The target is a type II toxin-antitoxin system RelE/ParE family toxin from Methanococcus.

Target sequence: MEIEEFLEIIKTLSKTNYELTEHFVHRLEERNFKFDELYNIIKTKKCKGIINQNSDTFKLYYEYDSKKDIILVIAYRFNKFYFISPIPQDSKRRTKHE

Starting minibinder sequence: QKIIMFFPKAGFIARAEGDGNDYRLEINIDKDNVPSEKELERFYDIFKEVFAEEGATVTLKDGKIVLTVKVSDDDLFILVDDVEDEANQ

In silico complex, binder last:
């Protein structure tokens, strides 16, 4: 599946067509994220960047707040989205340069 | 692996191909029009400045900015974000 195709398909994300892996849930708890917050980010924010890791798995970069991004590792299999990992990342060096 | 990064406020898209440690980027100034030479030179200077410490090779070829750099994919996103910040100042 191509990146552009996946970017269209992720728009179909709904409350009925996803599953959270056990690893994803564990990482949410460790990193103090709520899934509803991440879900809302996908539905309302533009993707900053995307990496195709393999045929059905993608890393999506979204702005979380002014200081960090959230990376979501998601696979599309059997007409469902599988949330594999949430990865917080410091997104900008702007304050360090200024 | 392939990467696309979108910076609509600064008006460019970066496309990368690489292996997780080594990347080649093509920078397209994503406006409705072909970018001016002045705009290309401005972005070229910013990419050179931001990527200087990483030892990147930055060239201007056929109206496109092309660079090669040895960084992780996460650092690549951070560095290109820094370019957007400079471009918007």
């Amino acid at each position: 599946m191509e990146i552009e195709e996946f970017l269209e398909i992720i728009k179909t994300l709904s409350k009925t067509n996803y599953e959270l892996t056990e690893h994803f849930v564990h990482r949410l708890e460790e990193r103090n994220f709520k899934f509803d917050e991440l879900y809302n980010i996908i539905k309302t924010k533009k993707c900053k960047g995307i990496i195709n890791q393999n045929s059905d798995t993608f890393k999506l970069y979204y702005e979380y707040d002014s200081k960090k991004d959230i990376i979501l590792v998601i696979a599309y299999r059997f007409n469902k989205f599988y949330f594999i990992s949430p990865i917080p990342q410091d997104s900008k060096r702007r304050t360090k340069h200024e | 692996q392939k990467i696309i990064m979108f910076f609509p406020k600064a008006g460019f898209i970066a496309r990368a191909e690489g292996d997780g440690n080594d990347y080649r980027l093509e920078i397209n100034i994503d406006k409705d029009n072909v970018p001016s030479e002045k705009e290309l030179e401005r972005f070229y200077d910013i990419f050179k400045e931001v990527f200087a410490e990483e030892g990147a090779t930055v060239t201007l070829k056929d109206g496109k900015i092309v660079l090669t750099v040895k960084v992780s994919d996460d650092d690549l996103f951070i560095l290109v974000d820094d370019v957007e910040d400079e471009a918007n100042q």

Every structure and every change in binding described here is a prediction, not a measurement.

The first step, M5I/F77M/D81S, is predicted to stabilize the complex and becomes the current lead. The starting design has no reliable placement on the target, but this variant does. In binder helix 2, M77 rests against target I51 and Y61, while S81 grazes target K48 and D69. On strand 1, I5 lightly touches target K48 and G49. Flexible methionine may fit the nonpolar patch better than a rigid phenyl ring, though any of the three swaps could contribute.

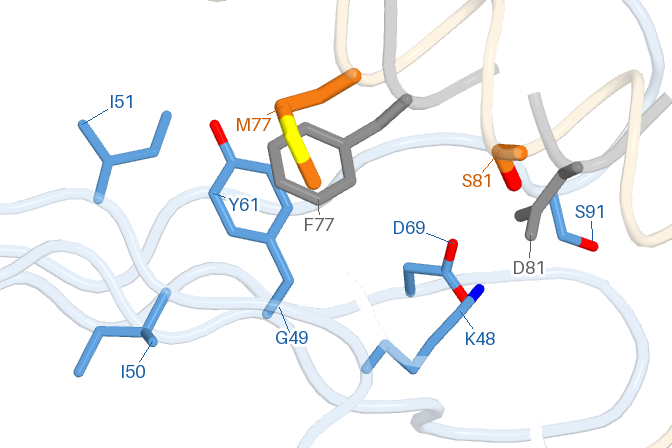
F77M/D81S near target K48, I51, Y61 and D69, with old side chains gray, new ones orange and target residues blue. These views use one predicted model apiece and draw its polar contacts as dashes; the discussion ignores those that don't recur across predictions.

With I4E/F6L, predicted affinity decreases sharply. In the lead, binder I4 packs against target I3 and E4, and binder F6 against target K48. Their backbones hydrogen-bond to target I50 and K48, respectively, pairing strand 1 with a target strand. The variant has no dependable binding mode, plausibly because glutamate replaces a nonpolar contact with a negative charge beside target E4.

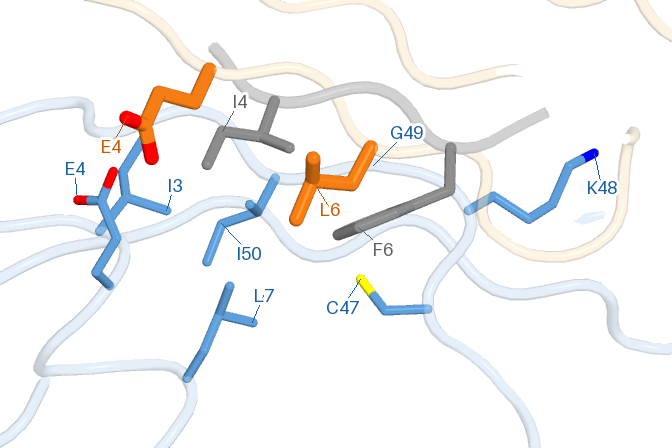
I4E/F6L laid onto the lead's pose, beside target I3, E4, K48 and I50.

I3E/E54R is predicted to be severely damaging, leaving the binder's position unresolved. Binder I3 normally lies against target I51, whereas E54, in a binder loop, has no lasting contact. The likelier cause is therefore the carboxylate at position 3, a poor partner for an isoleucine.

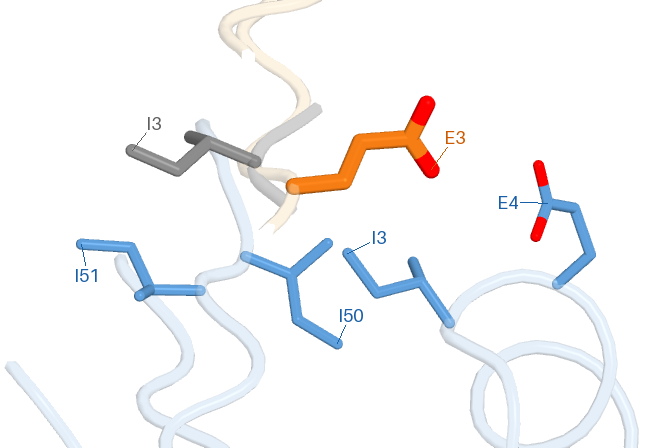
I3E superimposed on the lead's pose, near target I50 and I51.

The next step, I5A/V71S/D73H, is predicted to be deleterious. Binder A5 keeps the light contacts of I5, and loop position 71 still has no steady partner. In helix 2, H73 retains the packing against target I51 and adds a hydrogen bond to target K59, while binder F6 gains contact with target G49. These contacts do not explain the decline; the smaller side chains at 5 and 71 may support the binder's own fold less well.

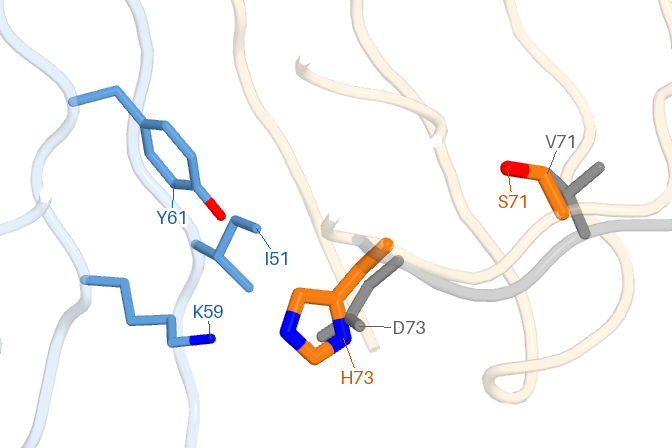
D73H/V71S with target I51, K59 and Y61.

Q1M is predicted to be neutral and is not kept. Glutamine and methionine, similar in length, both lie against target I51 from the start of strand 1, so polarity seems to matter little here.

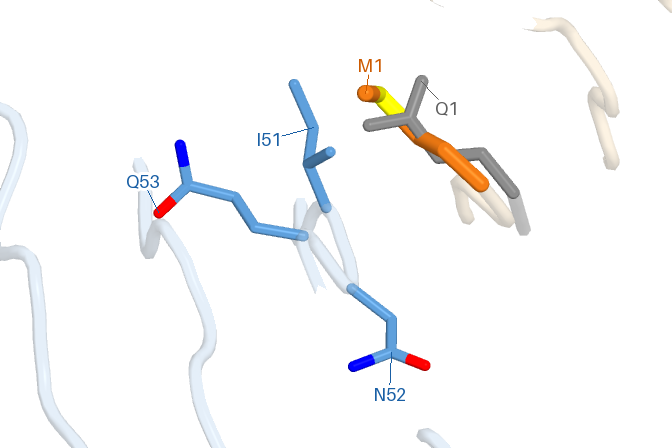
Q1M beside target I51, N52 and Q53.

I5E/D85H is predicted to destabilize the complex greatly, and no clear docking arrangement remains. Both original residues make only glancing contacts, binder I5 with target K48 and G49, and D85 of helix 2 with target S91. Losing these hardly explains so large an effect. Glutamate favors strands less than isoleucine does and might unsettle strand 1, although its effect cannot be separated from that of H85.

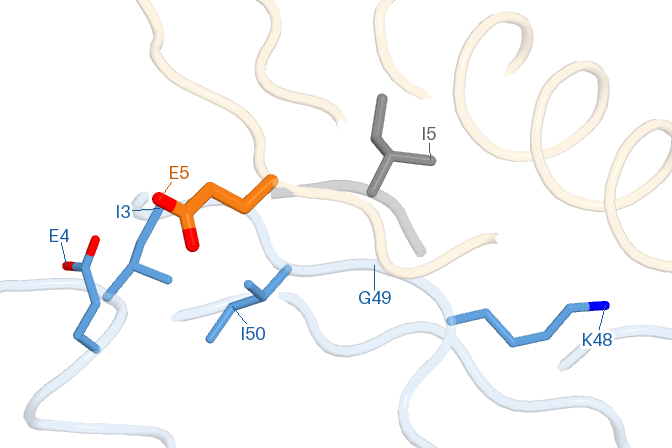
I5E near target K48, G49 and I50.

Predicted affinity decreases steeply with I5S/F6D. Two adjacent hydrophobic residues of strand 1 become small and polar, just where binder F6 packs and pairs with target K48, and the binder can no longer be placed reliably. Backbone hydrogen bonds are possible with either sequence, but they probably need support from the side chains around them.

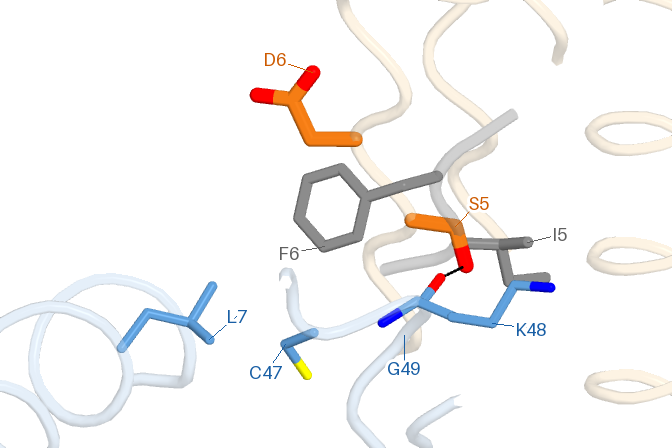
F6D/I5S with target L7, C47, K48 and G49.

Q1V/E54Y is predicted to be beneficial, and both swaps enter the current lead. Binder V1 only brushes target I51 and N52, where glutamine packed against I51, and loop position 54 has no persistent contact before or after. The gain is not evident from these contacts. Valine's preference for strands, or an effect of tyrosine within the binder, could be responsible.

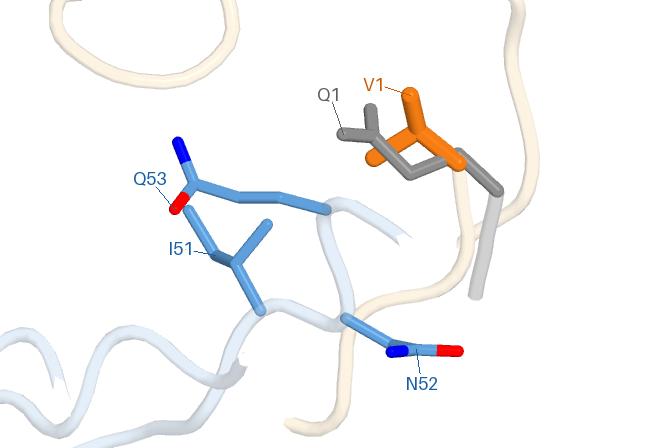
Q1V next to target I51, N52 and Q53.

V1Q/I4E/F6L/D74E is predicted to be highly deleterious, with no settled binding mode. It repeats the I4E/F6L pair, which may be cause enough, especially as binder F6 now packs against target L7, C47 and K48. It also lengthens D74 in helix 2, whose carboxylate forms a salt bridge with target K59 and a hydrogen bond with target Y61.

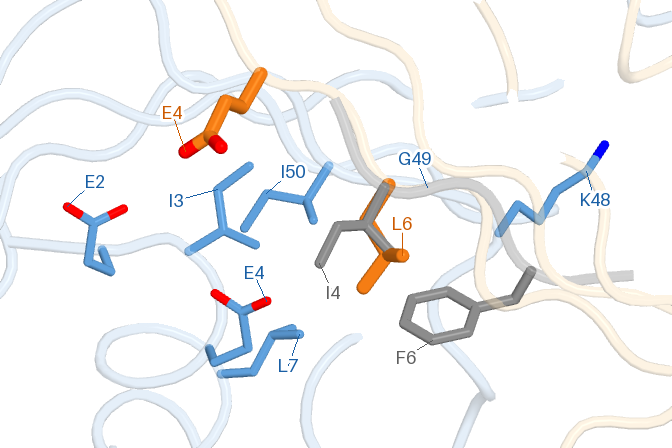
F6L/I4E overlaid on the lead's pose, with target I3, E4, L7 and K48.

For V1M/F47A, predicted affinity decreases. Binder M1 packs against target I51 and binder D73 gains a salt bridge to target K59, but binder M77 loses its contact with I51. Position 47, in helix 1, has no regular contact with the target. Removing its large ring may loosen the binder's internal packing, though this step does not isolate that swap.

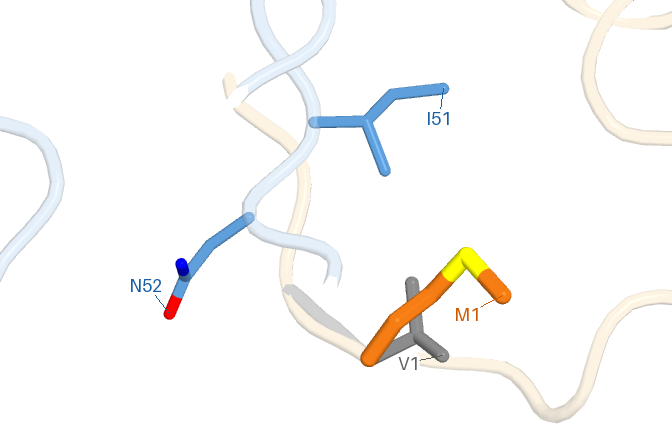
V1M alongside target I51 and N52.

E53K is predicted to be tolerated, and the lead stays as it is. Neither side chain at this binder loop position engages the target consistently, which probably explains why even a charge reversal makes little difference.

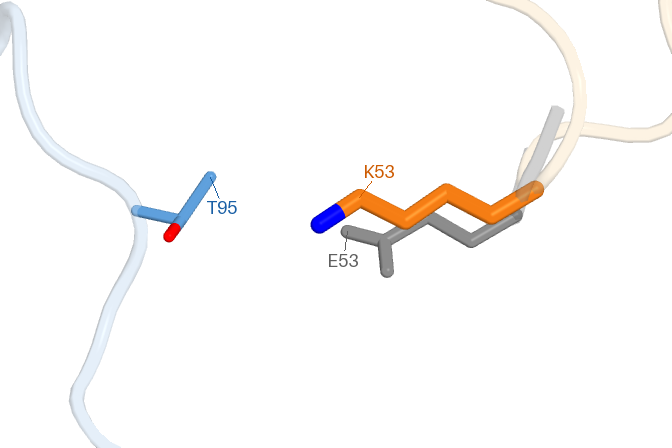
E53K shown with target T95.

I3S/R15N/V50L/D74E is predicted to destabilize the complex severely, leaving its geometry uncertain. Serine removes most of the side chain that meets target I51, and asparagine cannot reproduce the salt bridge from R15, on binder strand 2, to target E4. The link from binder D74 to target K59 and Y61 is also at risk, while V50 in helix 1 only skims target R94. Several losses may add up here.

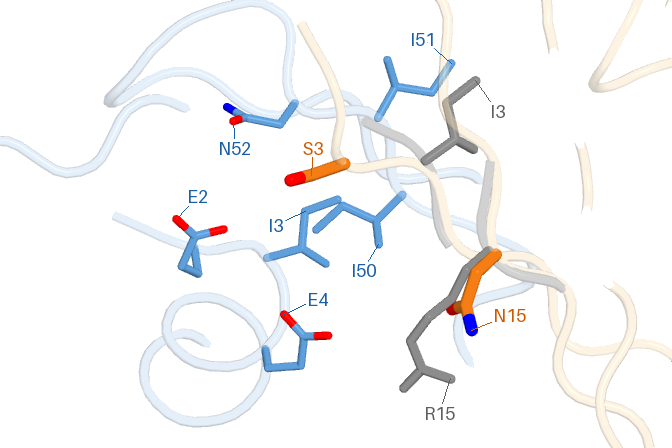
I3S/R15N placed on the lead's pose, near target E4, I50 and I51.

K2S/I3W brings a large decrease in predicted affinity, and the binder finds no definite position. In the lead, binder K2 forms a salt bridge with target E2 and a backbone hydrogen bond with target N52. Serine gives up the charge, and tryptophan, though hydrophobic, may be the wrong shape to replace binder I3 against target I51.

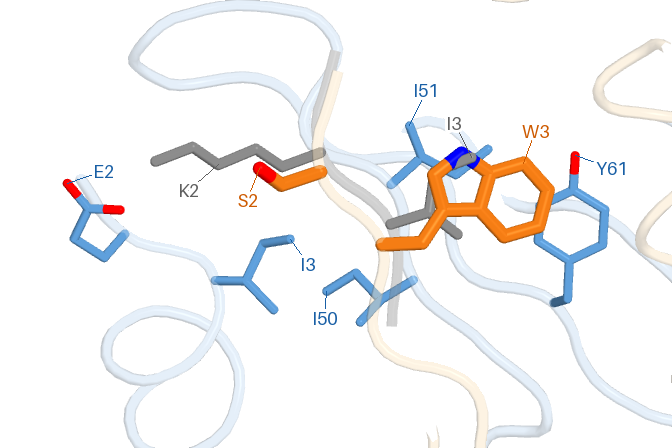
K2S/I3W with target E2, I51 and Y61.

I3L/F6Y/D73Q/M77V is predicted to be very damaging, with no trustworthy docking. In the lead, binder I3, D73 and M77 all converge on target I51, and M77 also reaches target G49 and Y61. Leucine moves a branch point, valine shortens the reach, and tyrosine adds a hydroxyl to the ring that meets target L7 and C47. No single swap can be blamed, but the result suggests that shape matters as well as hydrophobicity.

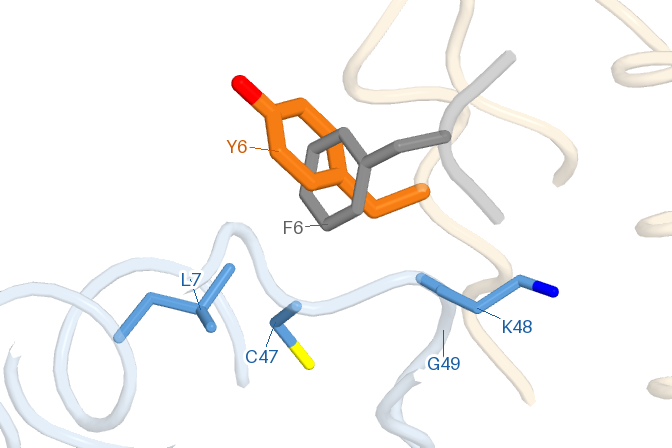
F6Y beside target L7, C47, K48 and G49.

K2T/I4K/E49D/D73Q is predicted to be strongly deleterious, and the complex is again poorly defined. Threonine forfeits the salt bridge to target E2. Lysine at binder position 4 might seem a good partner for target E4, but it also brings a charge to the contact with nonpolar target I3. Binder D73 packs against target I51, so its swap may contribute, whereas E49 in helix 1 has no stable contact to lose.

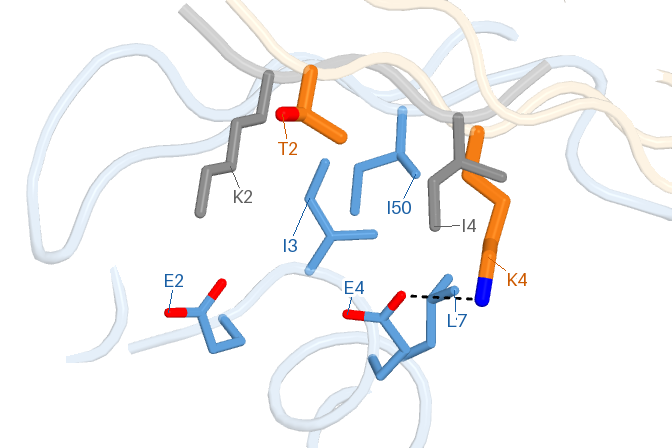
I4K/K2T near target E2, I3, E4 and I50.

Predicted affinity increases with V1M/A16G/D22S/V34S, which becomes the current lead. Binder M1 packs against target I51 and Q53, while G16 in strand 2 and the two loop serines make no sustained contact. Elsewhere, binder D73 gains a salt bridge to target K59 and binder D74 a backbone hydrogen bond with target Q89, although M77 leaves target I51. Since V1M also appeared in an unfavorable step, the accompanying swaps probably matter, perhaps by adjusting how the fold presents helix 2.

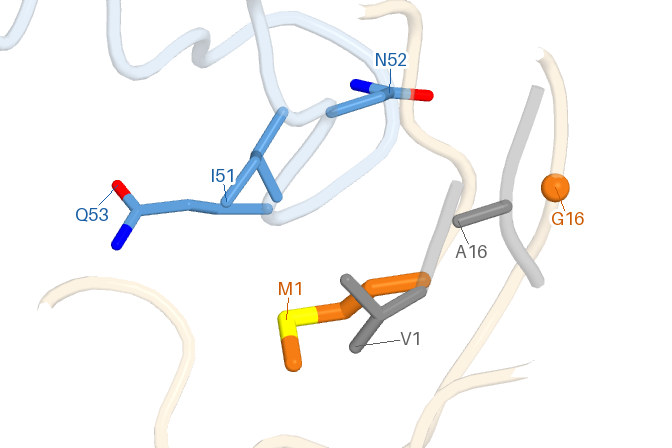
V1M/A16G with target I51, N52 and Q53.

D73G is predicted to be advantageous and is carried forward. The aspartate packed against target I51 and paired with target K59; glycine makes only faint contact with target I51 and Y61. Meanwhile, binder M77 gains packing against target G49. Removing the side chain may let helix 2 settle differently, and this lone swap shows that a modelled salt bridge is not always worth keeping.

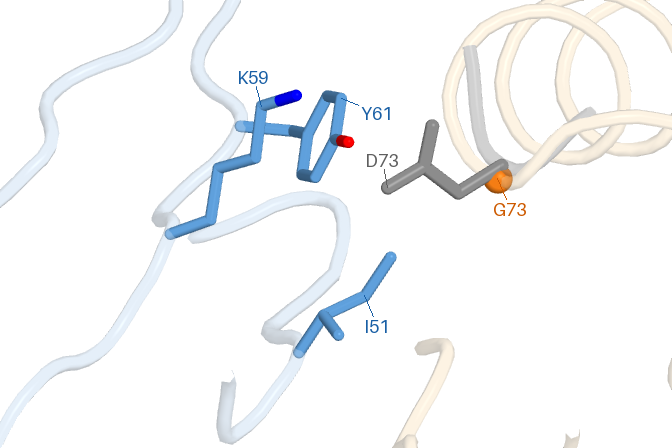
D73G near target I51, K59 and Y61.

I4Y/G73L/D75I is predicted to be neutral, so the lead is unchanged. Binder Y4 preserves the isoleucine's contacts, adding packing against target I50 and a hydrogen bond to target E4. Binder L73 rests on target I51 and Y61, and binder F6 gains packing along target K48, G49 and I50. In exchange, salt bridges disappear between binder D75 and target R93 and between binder R15 and target E4, and binder D74 releases target K59 and Y61. The added packing appears to offset the lost polar interactions.

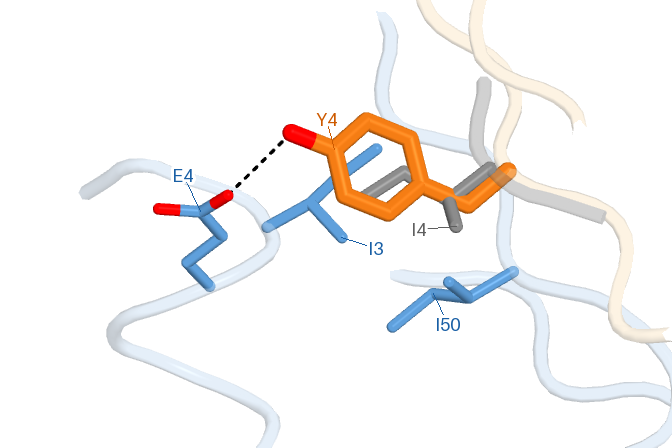
I4Y beside target I3, E4 and I50.

I3Q/D74E/D75Q is predicted to destabilize the complex greatly, and no convincing placement survives. Glutamine puts a polar group where binder I3 met target I51, E74 lengthens the side chain that fitted target K59 and Y61, and Q75 lacks the charge to pair with target R93. That salt bridge was dispensable in the previous step, so suspicion falls more on positions 3 and 74.

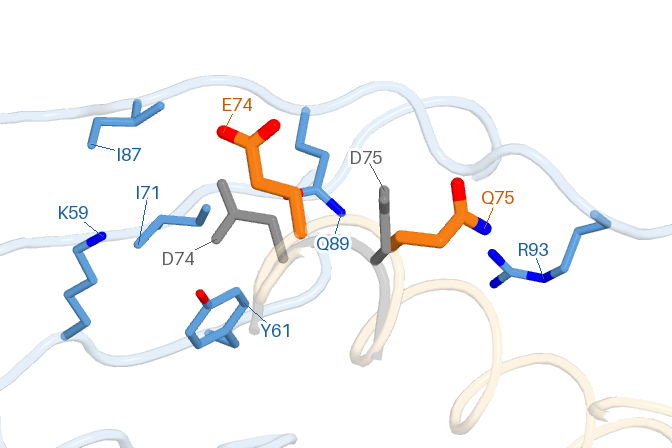
D74E/D75Q with target K59, Y61, Q89 and R93.

The best design overall is the lead established by D73G. It carries Q1M/M5I/A16G/D22S/V34S/E54Y/D73G/F77M/D81S, has a confidently modelled interface, and is predicted to bind far better than the start.

Final sequence: MKIIIFFPKAGFIARGEGDGNSYRLEINIDKDNSPSEKELERFYDIFKEVFAEYGATVTLKDGKIVLTVKVSGDDLMILVSDVEDEANQ

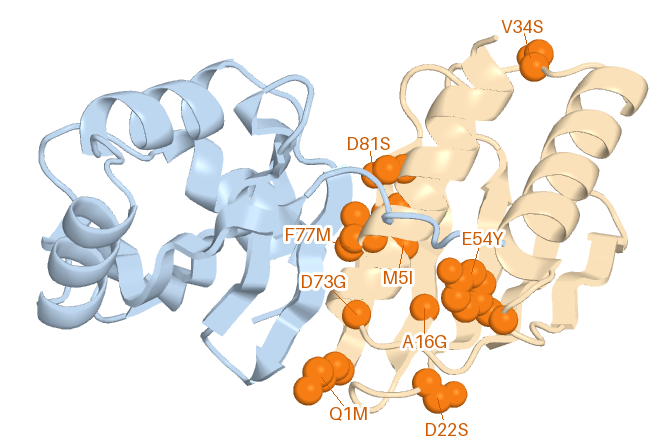
The whole final complex, with the target pale blue, the binder pale orange and side chains that differ from the start as orange spheres.

Against this target, the predictions favor a binder strand whose positions 2, 4 and 6 pair with the backbone of target N52, I50 and K48. Its preferred side chains are lysine at 2 for target E2, isoleucine at 3 for target I51, isoleucine or possibly tyrosine at 4 for target I3 and E4, isoleucine at 5, and phenylalanine at 6 for target L7. Position 1 is more permissive, and binder R15 adds a positive charge opposite target E4.

In helix 2, the predictions favor methionine at 77 against target K48, G49 and Y61, aspartate at 74 for target K59 and Y61, and glycine over aspartate at 73. Binder I78 packs against target Q89, K92 and R93, binder S81 hydrogen-bonds to target K48, and binder D75 and D85 pair with target R93 and K92, respectively.

The predictions disfavor charged or small polar residues at binder positions 3 through 6. Every variant that replaces binder I3, F6 or D74 fares much worse, even with a similar side chain, although each carries other swaps too. Residues away from the interface also deserve care, since they may shape the fold that holds strand and helix against the target.